Substitutions in a nanobody against a Halovivax small heat shock protein

Target, a small heat shock protein chaperone from Halovivax: MAGIRDALRELPSDVFYDLLADEDAYLLVVDLPGVSATTLDVTVDAGALHVDATRELTHPDDFEYVEENRPDRRELTISLPDDADGDAVETDIDRGVLEVTIPKLDATAIDVVDEDGAT

Starting nanobody: EVQLLESGGGLVQAGDSLRLSCAASGRTSSIKTMGWFRQAPGKEREFVAAIRLKGGRTYYADSVKGRFTISRDNAKNTVYLQMNSLKPEDTAIYYCAAVVDRIVLNVDKAYLWDYWGQGTQVTVSS

In silico complex, binder last:
Amino acid sequence: MAGIRDALRELPSDVFYDLLADEDAYLLVVDLPGVSATTLDVTVDAGALHVDATRELTHPDDFEYVEENRPDRRELTISLPDDADGDAVETDIDRGVLEVTIPKLDATAIDVVDEDGAT
Amino acid sequence: EVQLLESGGGLVQAGDSLRLSCAASGRTSSIKTMGWFRQAPGKEREFVAAIRLKGGRTYYADSVKGRFTISRDNAKNTVYLQMNSLKPEDTAIYYCAAVVDRIVLNVDKAYLWDYWGQGTQVTVSS
């Protein structure tokens, strides 16, 4: 838990997220306005979640920027908790809200290691 | 360092079935996902199906759901694509592909896949 909390605290201050957990999984919810499944790449590598998100750029043809403050691309790297099963991570994005489901390592796998020692 | 070899392509008639195989060799323990893409003449390569080797979760393009089934043989490092109720629109070169060392969540993006086979032709006549 501590590693992912530290990673999330290092995100830019304009990246909003919630982190939830139950006994089986973590759920990370991230606001990515204007990002869709088409413009989103998500991978898990070496115990870290990598998010590469591009906001779709749309505005009426008659308008030109006077101020452009919204970033159009975000690259986020978020260390997973030590108990995360990185091979089982799943994502869904809907209307600019990314949900990342991070299953915990199987308690049976931990029990198998203990049962190998006890059995 | 992964090699992928497709087999099972051929000429069939609409409504027929065909089973493609993809055998992986080399550094196969690093493979996380295997799948199939296809490319029809004049079109971009499009996603067909994928399977995560751990857990066996499958993914399908909408155009093939209910007709195609991806499966694997753990002992042989081989994945299969069972193609039923084939249509002329299924005519394409079918490519096996693999992702190594990482999990890609958006499997339909060809540029995220690491290794590719040479492809096998499937032709469906009306």

The site comprised target residues Ala37 to Asp45 and Asp85 to Thr91, two acidic stretches, each partly strand. Numbering runs sequentially along each chain, not by an antibody scheme. The nanobody's CDR3 paired backbone to backbone with target Val42 and Val44, while basic residues of CDR1 and CDR2 faced target Asp85, Asp87 and Glu90. All structures and binding outcomes here were computed, not measured.

The Lys32Ile variant was set against the starting nanobody, the current lead, and its predicted binding was far inferior. Lys32 in CDR1 had formed a salt bridge with target Asp87, which isoleucine cannot do. No reliable pose emerged.

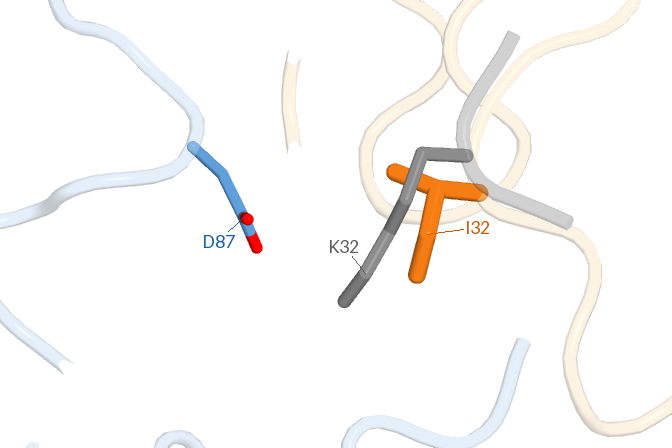
Lys32Ile near target Asp87, with the old side chain gray, the new one orange and target residues blue. Each close-up shows one of several predicted models, with close polar atoms joined by dashes; the text counts only contacts that most of the models share.

Arg52Gln/Lys54Asn/Arg57Tyr was a large predicted loss for binding. Arg52 had hydrogen-bonded to the target backbone at Asp87 and Val89, Lys54 had bridged target Asp85 and Asp87, and Arg57 had paired with target Glu90. Stripping three positive charges from CDR2 probably explained the failure to dock convincingly.

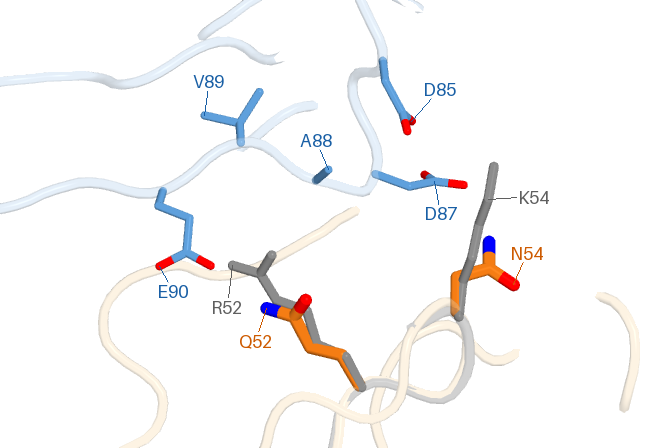
Arg52Gln/Lys54Asn overlaid on the earlier pose, near target Asp85, Asp87 and Glu90.

For Lys54Tyr/Ala110Asp/Trp113Tyr, the takeaway was that modelled binding deteriorated sharply. Placement was uncertain. Neither Ala110 nor Trp113 had held a steady target contact, so suspicion fell on the lost Lys54 salt bridges, though the added negative charge may also have hurt.

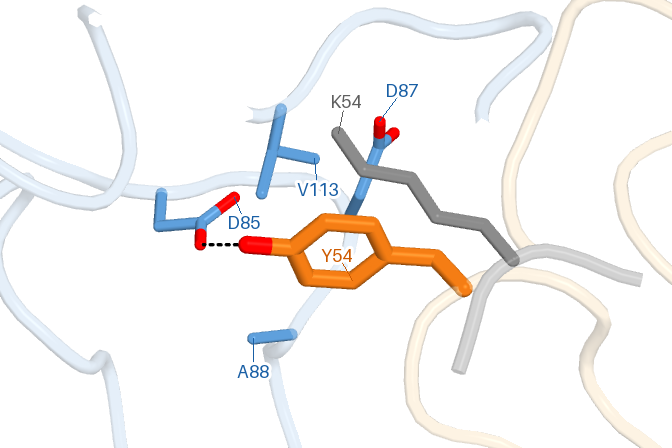
Lys54Tyr near target Asp85, Asp87 and Ala88.

Set against the current lead, Ile103Leu/Leu112Ile was predicted to be inferior. In CDR3, Leu103 kept the backbone bond to target Val44 and the contact with target Asp87. Ile112 lost the contact that leucine had made with target Asp41, perhaps because it branches closer to the backbone.

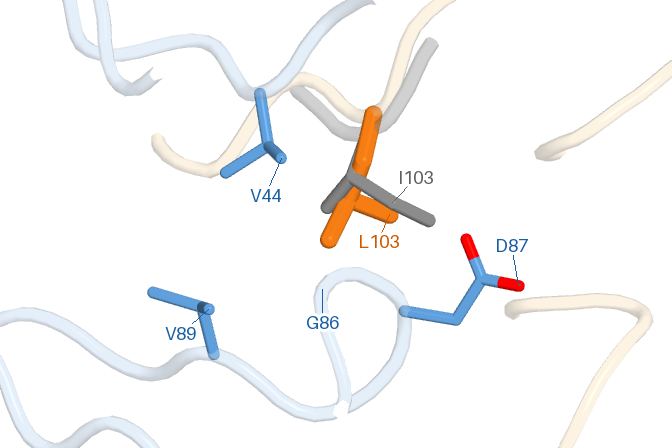
Ile103Leu near target Val44 and Asp87.

Ile103Tyr/Leu105Phe was a heavy loss for computed binding. These positions had supplied the backbone pairing with target Val44 and Val42, and Leu105 had nestled against target Val42, Thr43, Glu90 and Thr91. Two aromatic rings may have crowded this pairing, and no dependable complex resulted.

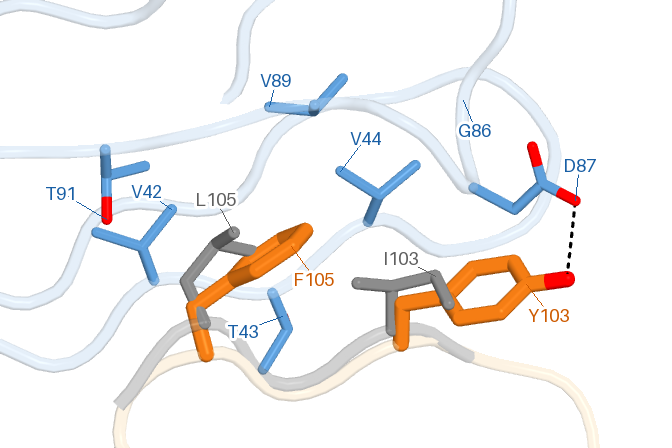
Ile103Tyr/Leu105Phe near target Val42, Val44 and Thr91.

With Lys54Gln, expected binding deteriorated greatly and the pose became unreliable. Glutamine is long and polar but cannot form salt bridges with target Asp85 and Asp87. As a lone substitution, it suggested that the charge itself mattered.

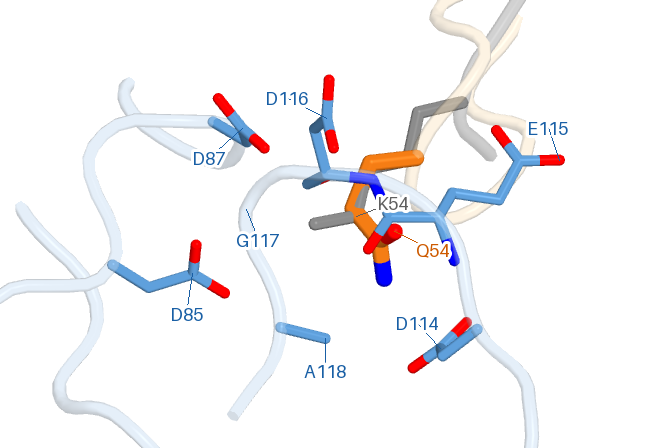
Lys54Gln with target Asp85, Asp87 and Asp114 to Ala118.

Arg57Lys/Asn106Gly/Tyr111Trp was compared with the current lead and proved far inferior in predicted binding. Arg57 had paired with target Glu90, Asn106 had hydrogen-bonded to the target backbone at Leu40 and Val42, and Tyr111 to target Asp41. With all three altered and no trustworthy pose, the cause could not be separated.

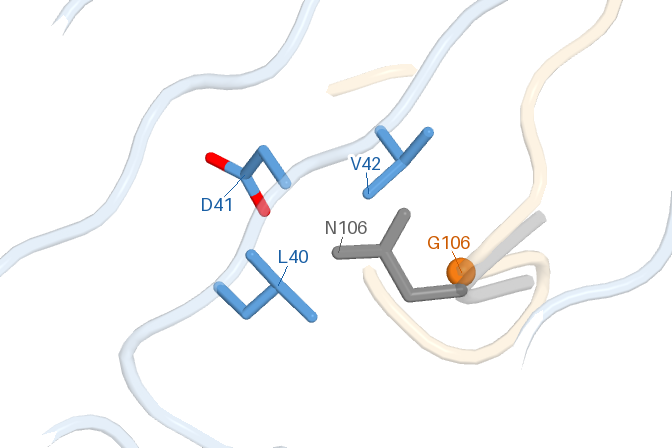
Asn106Gly near target Leu40, Asp41 and Val42.

Lys109Tyr was a major loss for modelled binding. Lys109 in CDR3 had donated hydrogen bonds to the target backbone at Ala37, Thr38 and Leu40 while forming a salt bridge with target Asp41. One neutral hydroxyl presumably could not replace that ammonium group, and docking was inconclusive.

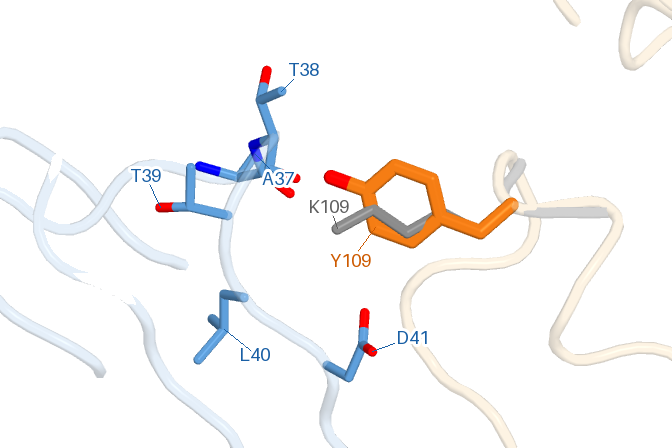
Lys109Tyr overlaid on the earlier pose, near target Ala37 to Asp41.

The verdict on Asn106Lys was that predicted binding fell steeply, with no settled pose. Asparagine's short amide had bonded to the target backbone at Leu40 and Val42. Despite target Asp41 nearby, a long charged chain seemed ill suited to this partly hydrophobic spot.

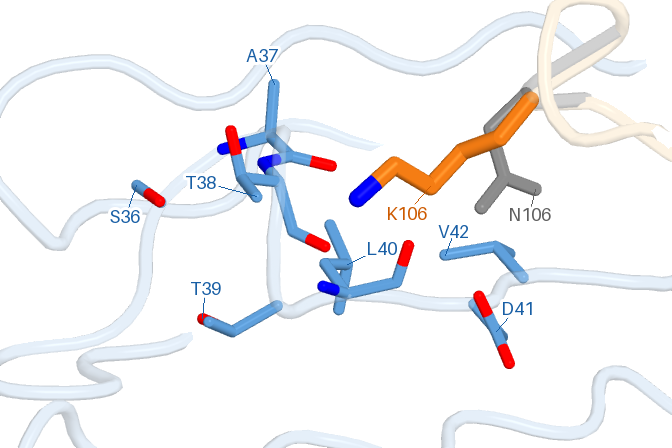
Asn106Lys overlaid on the earlier pose, near target Leu40, Asp41 and Val42.

Against the current lead, Arg57Lys/Asp101Leu/Ile103Gln had inferior computed binding. Asp101 had only grazed target Asp45, so the shorter reach toward target Glu90 or the polar replacement for Ile103 beside target Asp87 seemed likelier causes. The pose was too doubtful to tell.

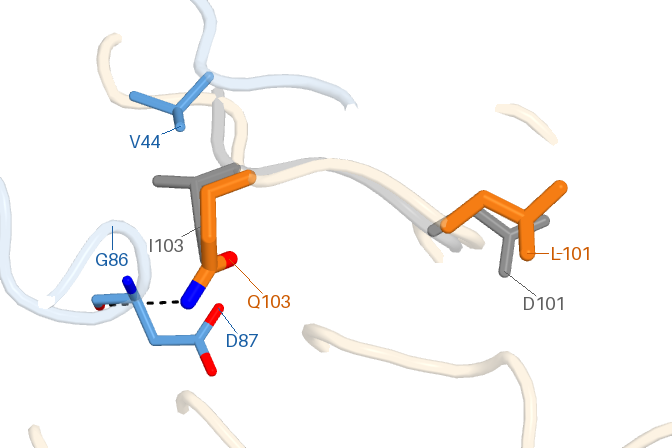
Asp101Leu/Ile103Gln near target Val44, Gly86 and Asp87.

Ile103Phe/Val104Ala/Leu112Phe was a large loss for expected binding. The original side chains had rested on target Asp87, Thr43 and Asp41, respectively. Enlarging two and trimming the third may have spoiled the fit of CDR3, which found no convincing placement.

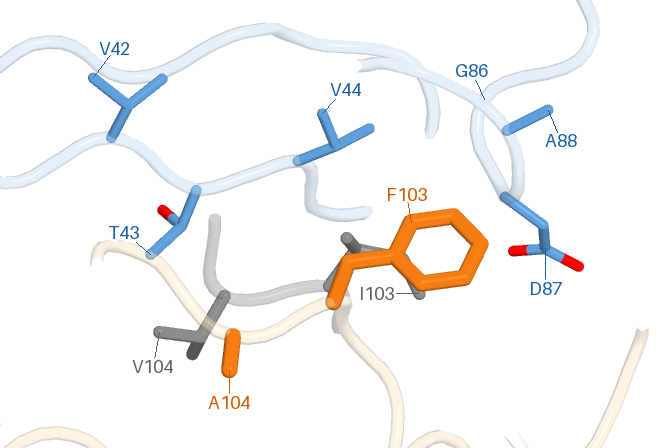
Ile103Phe/Val104Ala overlaid on the earlier pose, near target Thr43, Val44 and Asp87.

For Leu105Val, predicted binding improved greatly, and it became the current lead. Valine kept the backbone bond to target Val42 and all of leucine's packing partners, adding target Val89. Its β-branched shape favors strands and may have steadied the pairing. However, the Lys32 salt bridge, the Arg52 bond to target Val89 and the Lys54 bridge to target Asp85 disappeared, so the contacts did not fully explain the gain.

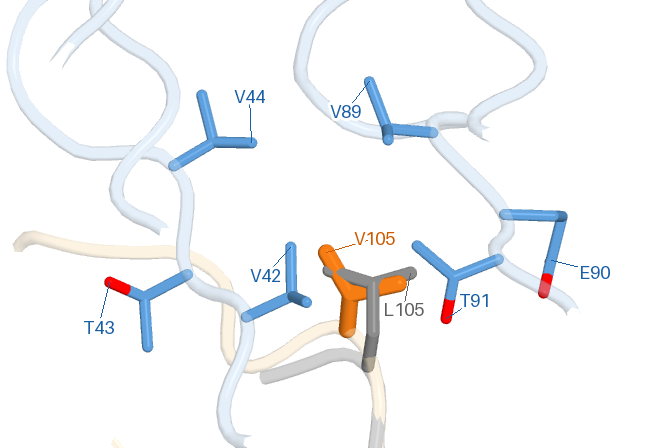
Leu105Val near target Val42, Thr43 and Val89 to Thr91.

Val104Ile was set against this new lead, and its modelled binding was inferior. Valine had only brushed target Val42 and Thr43, whereas isoleucine pressed against Thr43. The extra contact did not help, for reasons that remained unclear.

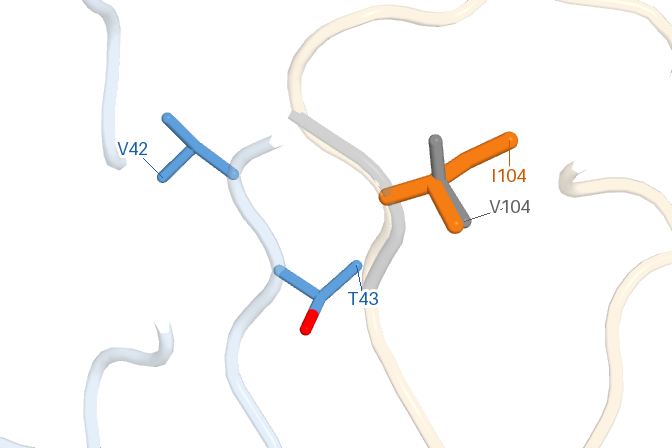
Val104Ile near target Val42 and Thr43.

Asn106Arg/Leu112Phe was a severe loss for predicted binding, without a credible pose. It removed the Asn106 amide that bonded to the target backbone and put a ring where Leu112 had touched target Asp41. Arginine may have fitted as poorly as lysine, though it was not tested alone.

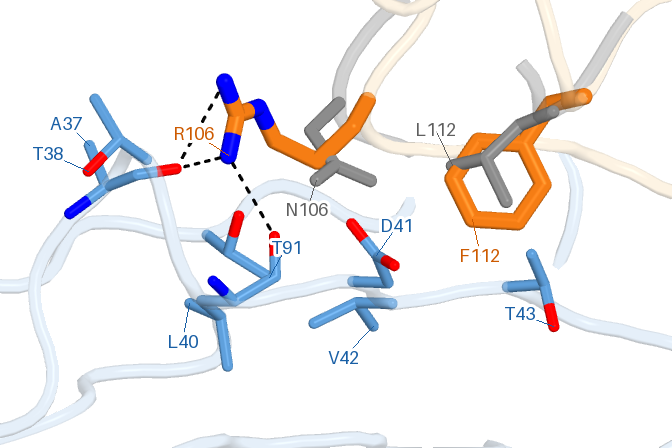
Asn106Arg/Leu112Phe near target Leu40, Asp41 and Val42.

The takeaway for Ile103Val/Val105Ile was that computed binding deteriorated. Both backbone bonds survived, and Val103 still touched target Asp87, but Ile105 lacked valine's contact with target Thr43. That small difference did not clearly account for the result.

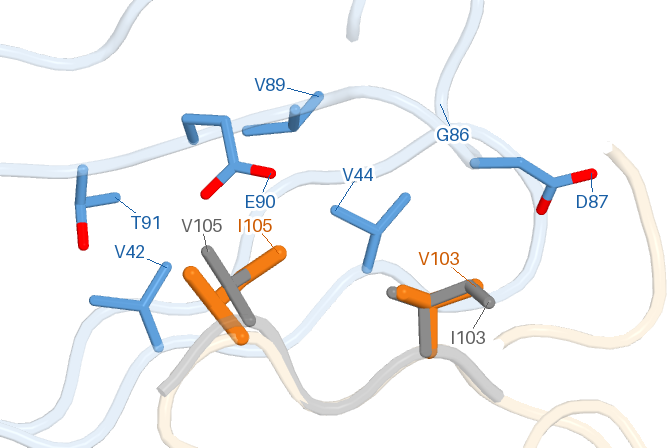
Ile103Val/Val105Ile near target Val42, Val44, Asp87 and Thr91.

Lys54Arg/Gly55Thr showed superior predicted binding to the current lead and replaced it. Lys54 had by then bridged only target Asp87. Arg54 reached both Asp85 and Asp87, plausibly through its broader guanidinium group, while Thr55 just skimmed Asp87. The pose shifted, restoring the Lys32 salt bridge and bringing nanobody Tyr59 against target Glu90. Neither substitution could be credited alone.

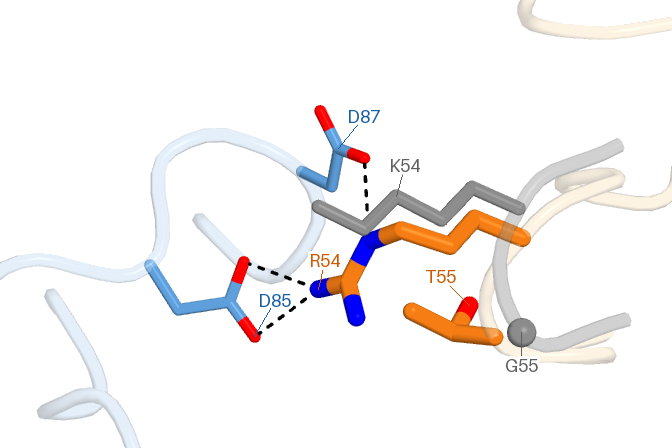
Lys54Arg/Gly55Thr near target Asp85 and Asp87.

Val105Leu/Asn106Phe/Leu112Asn was a gain for modelled binding and became the current lead. Phe106 gave up asparagine's backbone hydrogen bonds but lay against target Ala37, Leu40, Asp41, Val42 and Thr91, suggesting that a nonpolar ring suited this patch. Asn112 replaced leucine's packing with a hydrogen bond to target Asp41, and the restored Leu105 added target Thr43, which valine no longer reached. Elsewhere, Thr55 settled onto target Asp87 and Ala88, and Arg57 onto target Glu90. The gain belonged to the combination.

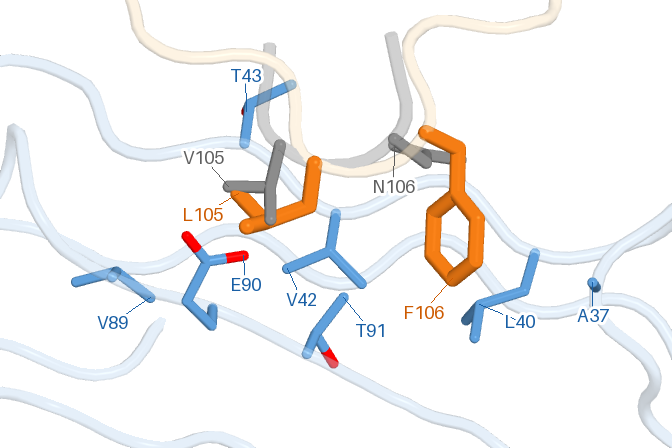
Val105Leu/Asn106Phe near target Ala37, Leu40, Val42 and Thr91.

With Arg54Leu/Asp101Asn, predicted binding deteriorated sharply and the pose was no longer reliable. Asp101 had scarcely met target Asp45, whereas Arg54 had bridged target Asp85 and Asp87. Losing that charge was the likelier cause, consistent with every other neutral replacement at position 54.

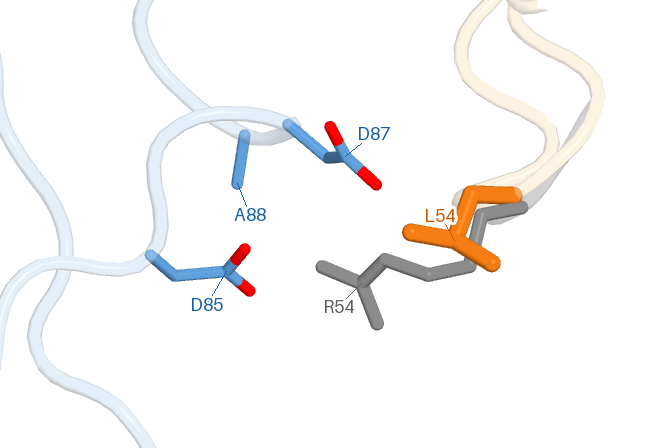
Arg54Leu overlaid on the earlier pose, near target Asp85, Asp87 and Ala88.

The best design overall carried Lys54Arg/Gly55Thr/Asn106Phe/Leu112Asn, with position 105 back at leucine. Its interface was confidently modelled, and its predicted binding was far better than at the start.

Final nanobody: EVQLLESGGGLVQAGDSLRLSCAASGRTSSIKTMGWFRQAPGKEREFVAAIRLRTGRTYYADSVKGRFTISRDNAKNTVYLQMNSLKPEDTAIYYCAAVVDRIVLFVDKAYNWDYWGQGTQVTVSS

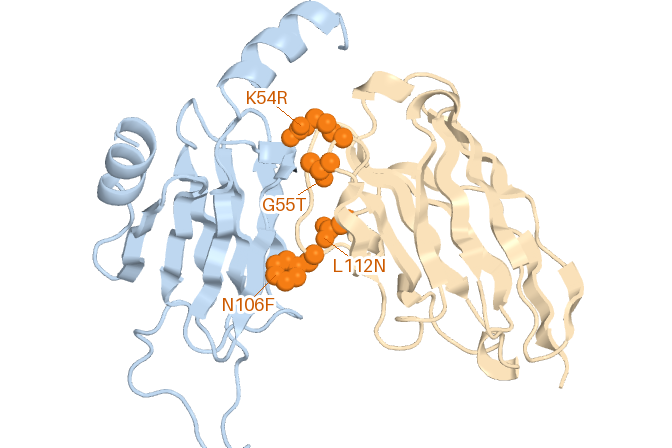
The final complex, with the target pale blue, the nanobody pale orange and side chains that differ from the start as orange spheres.

The predictions favored a binder that paired CDR3 with the target strand at Val42 and Val44, using aliphatic residues: isoleucine at nanobody position 103, valine at 104, and valine or leucine at 105 depending on context. Phenylalanine at 106 covered the target patch around Leu40, Val42 and Thr91 in the best combination. Around this core, the target's acids called for positive charges and hydrogen-bond donors: Lys32 and Arg54 for target Asp87, with Arg54 also reaching Asp85; Arg52, Arg57 and Tyr59 for target Glu90; and Lys109, Tyr111 and Asn112 for target Asp41. The predictions argued against removing the charge at 32, 54 or 109 and against long basic side chains at 106. Aromatic rings at 103 or 105 also looked unfavorable, although they were tested only alongside other substitutions.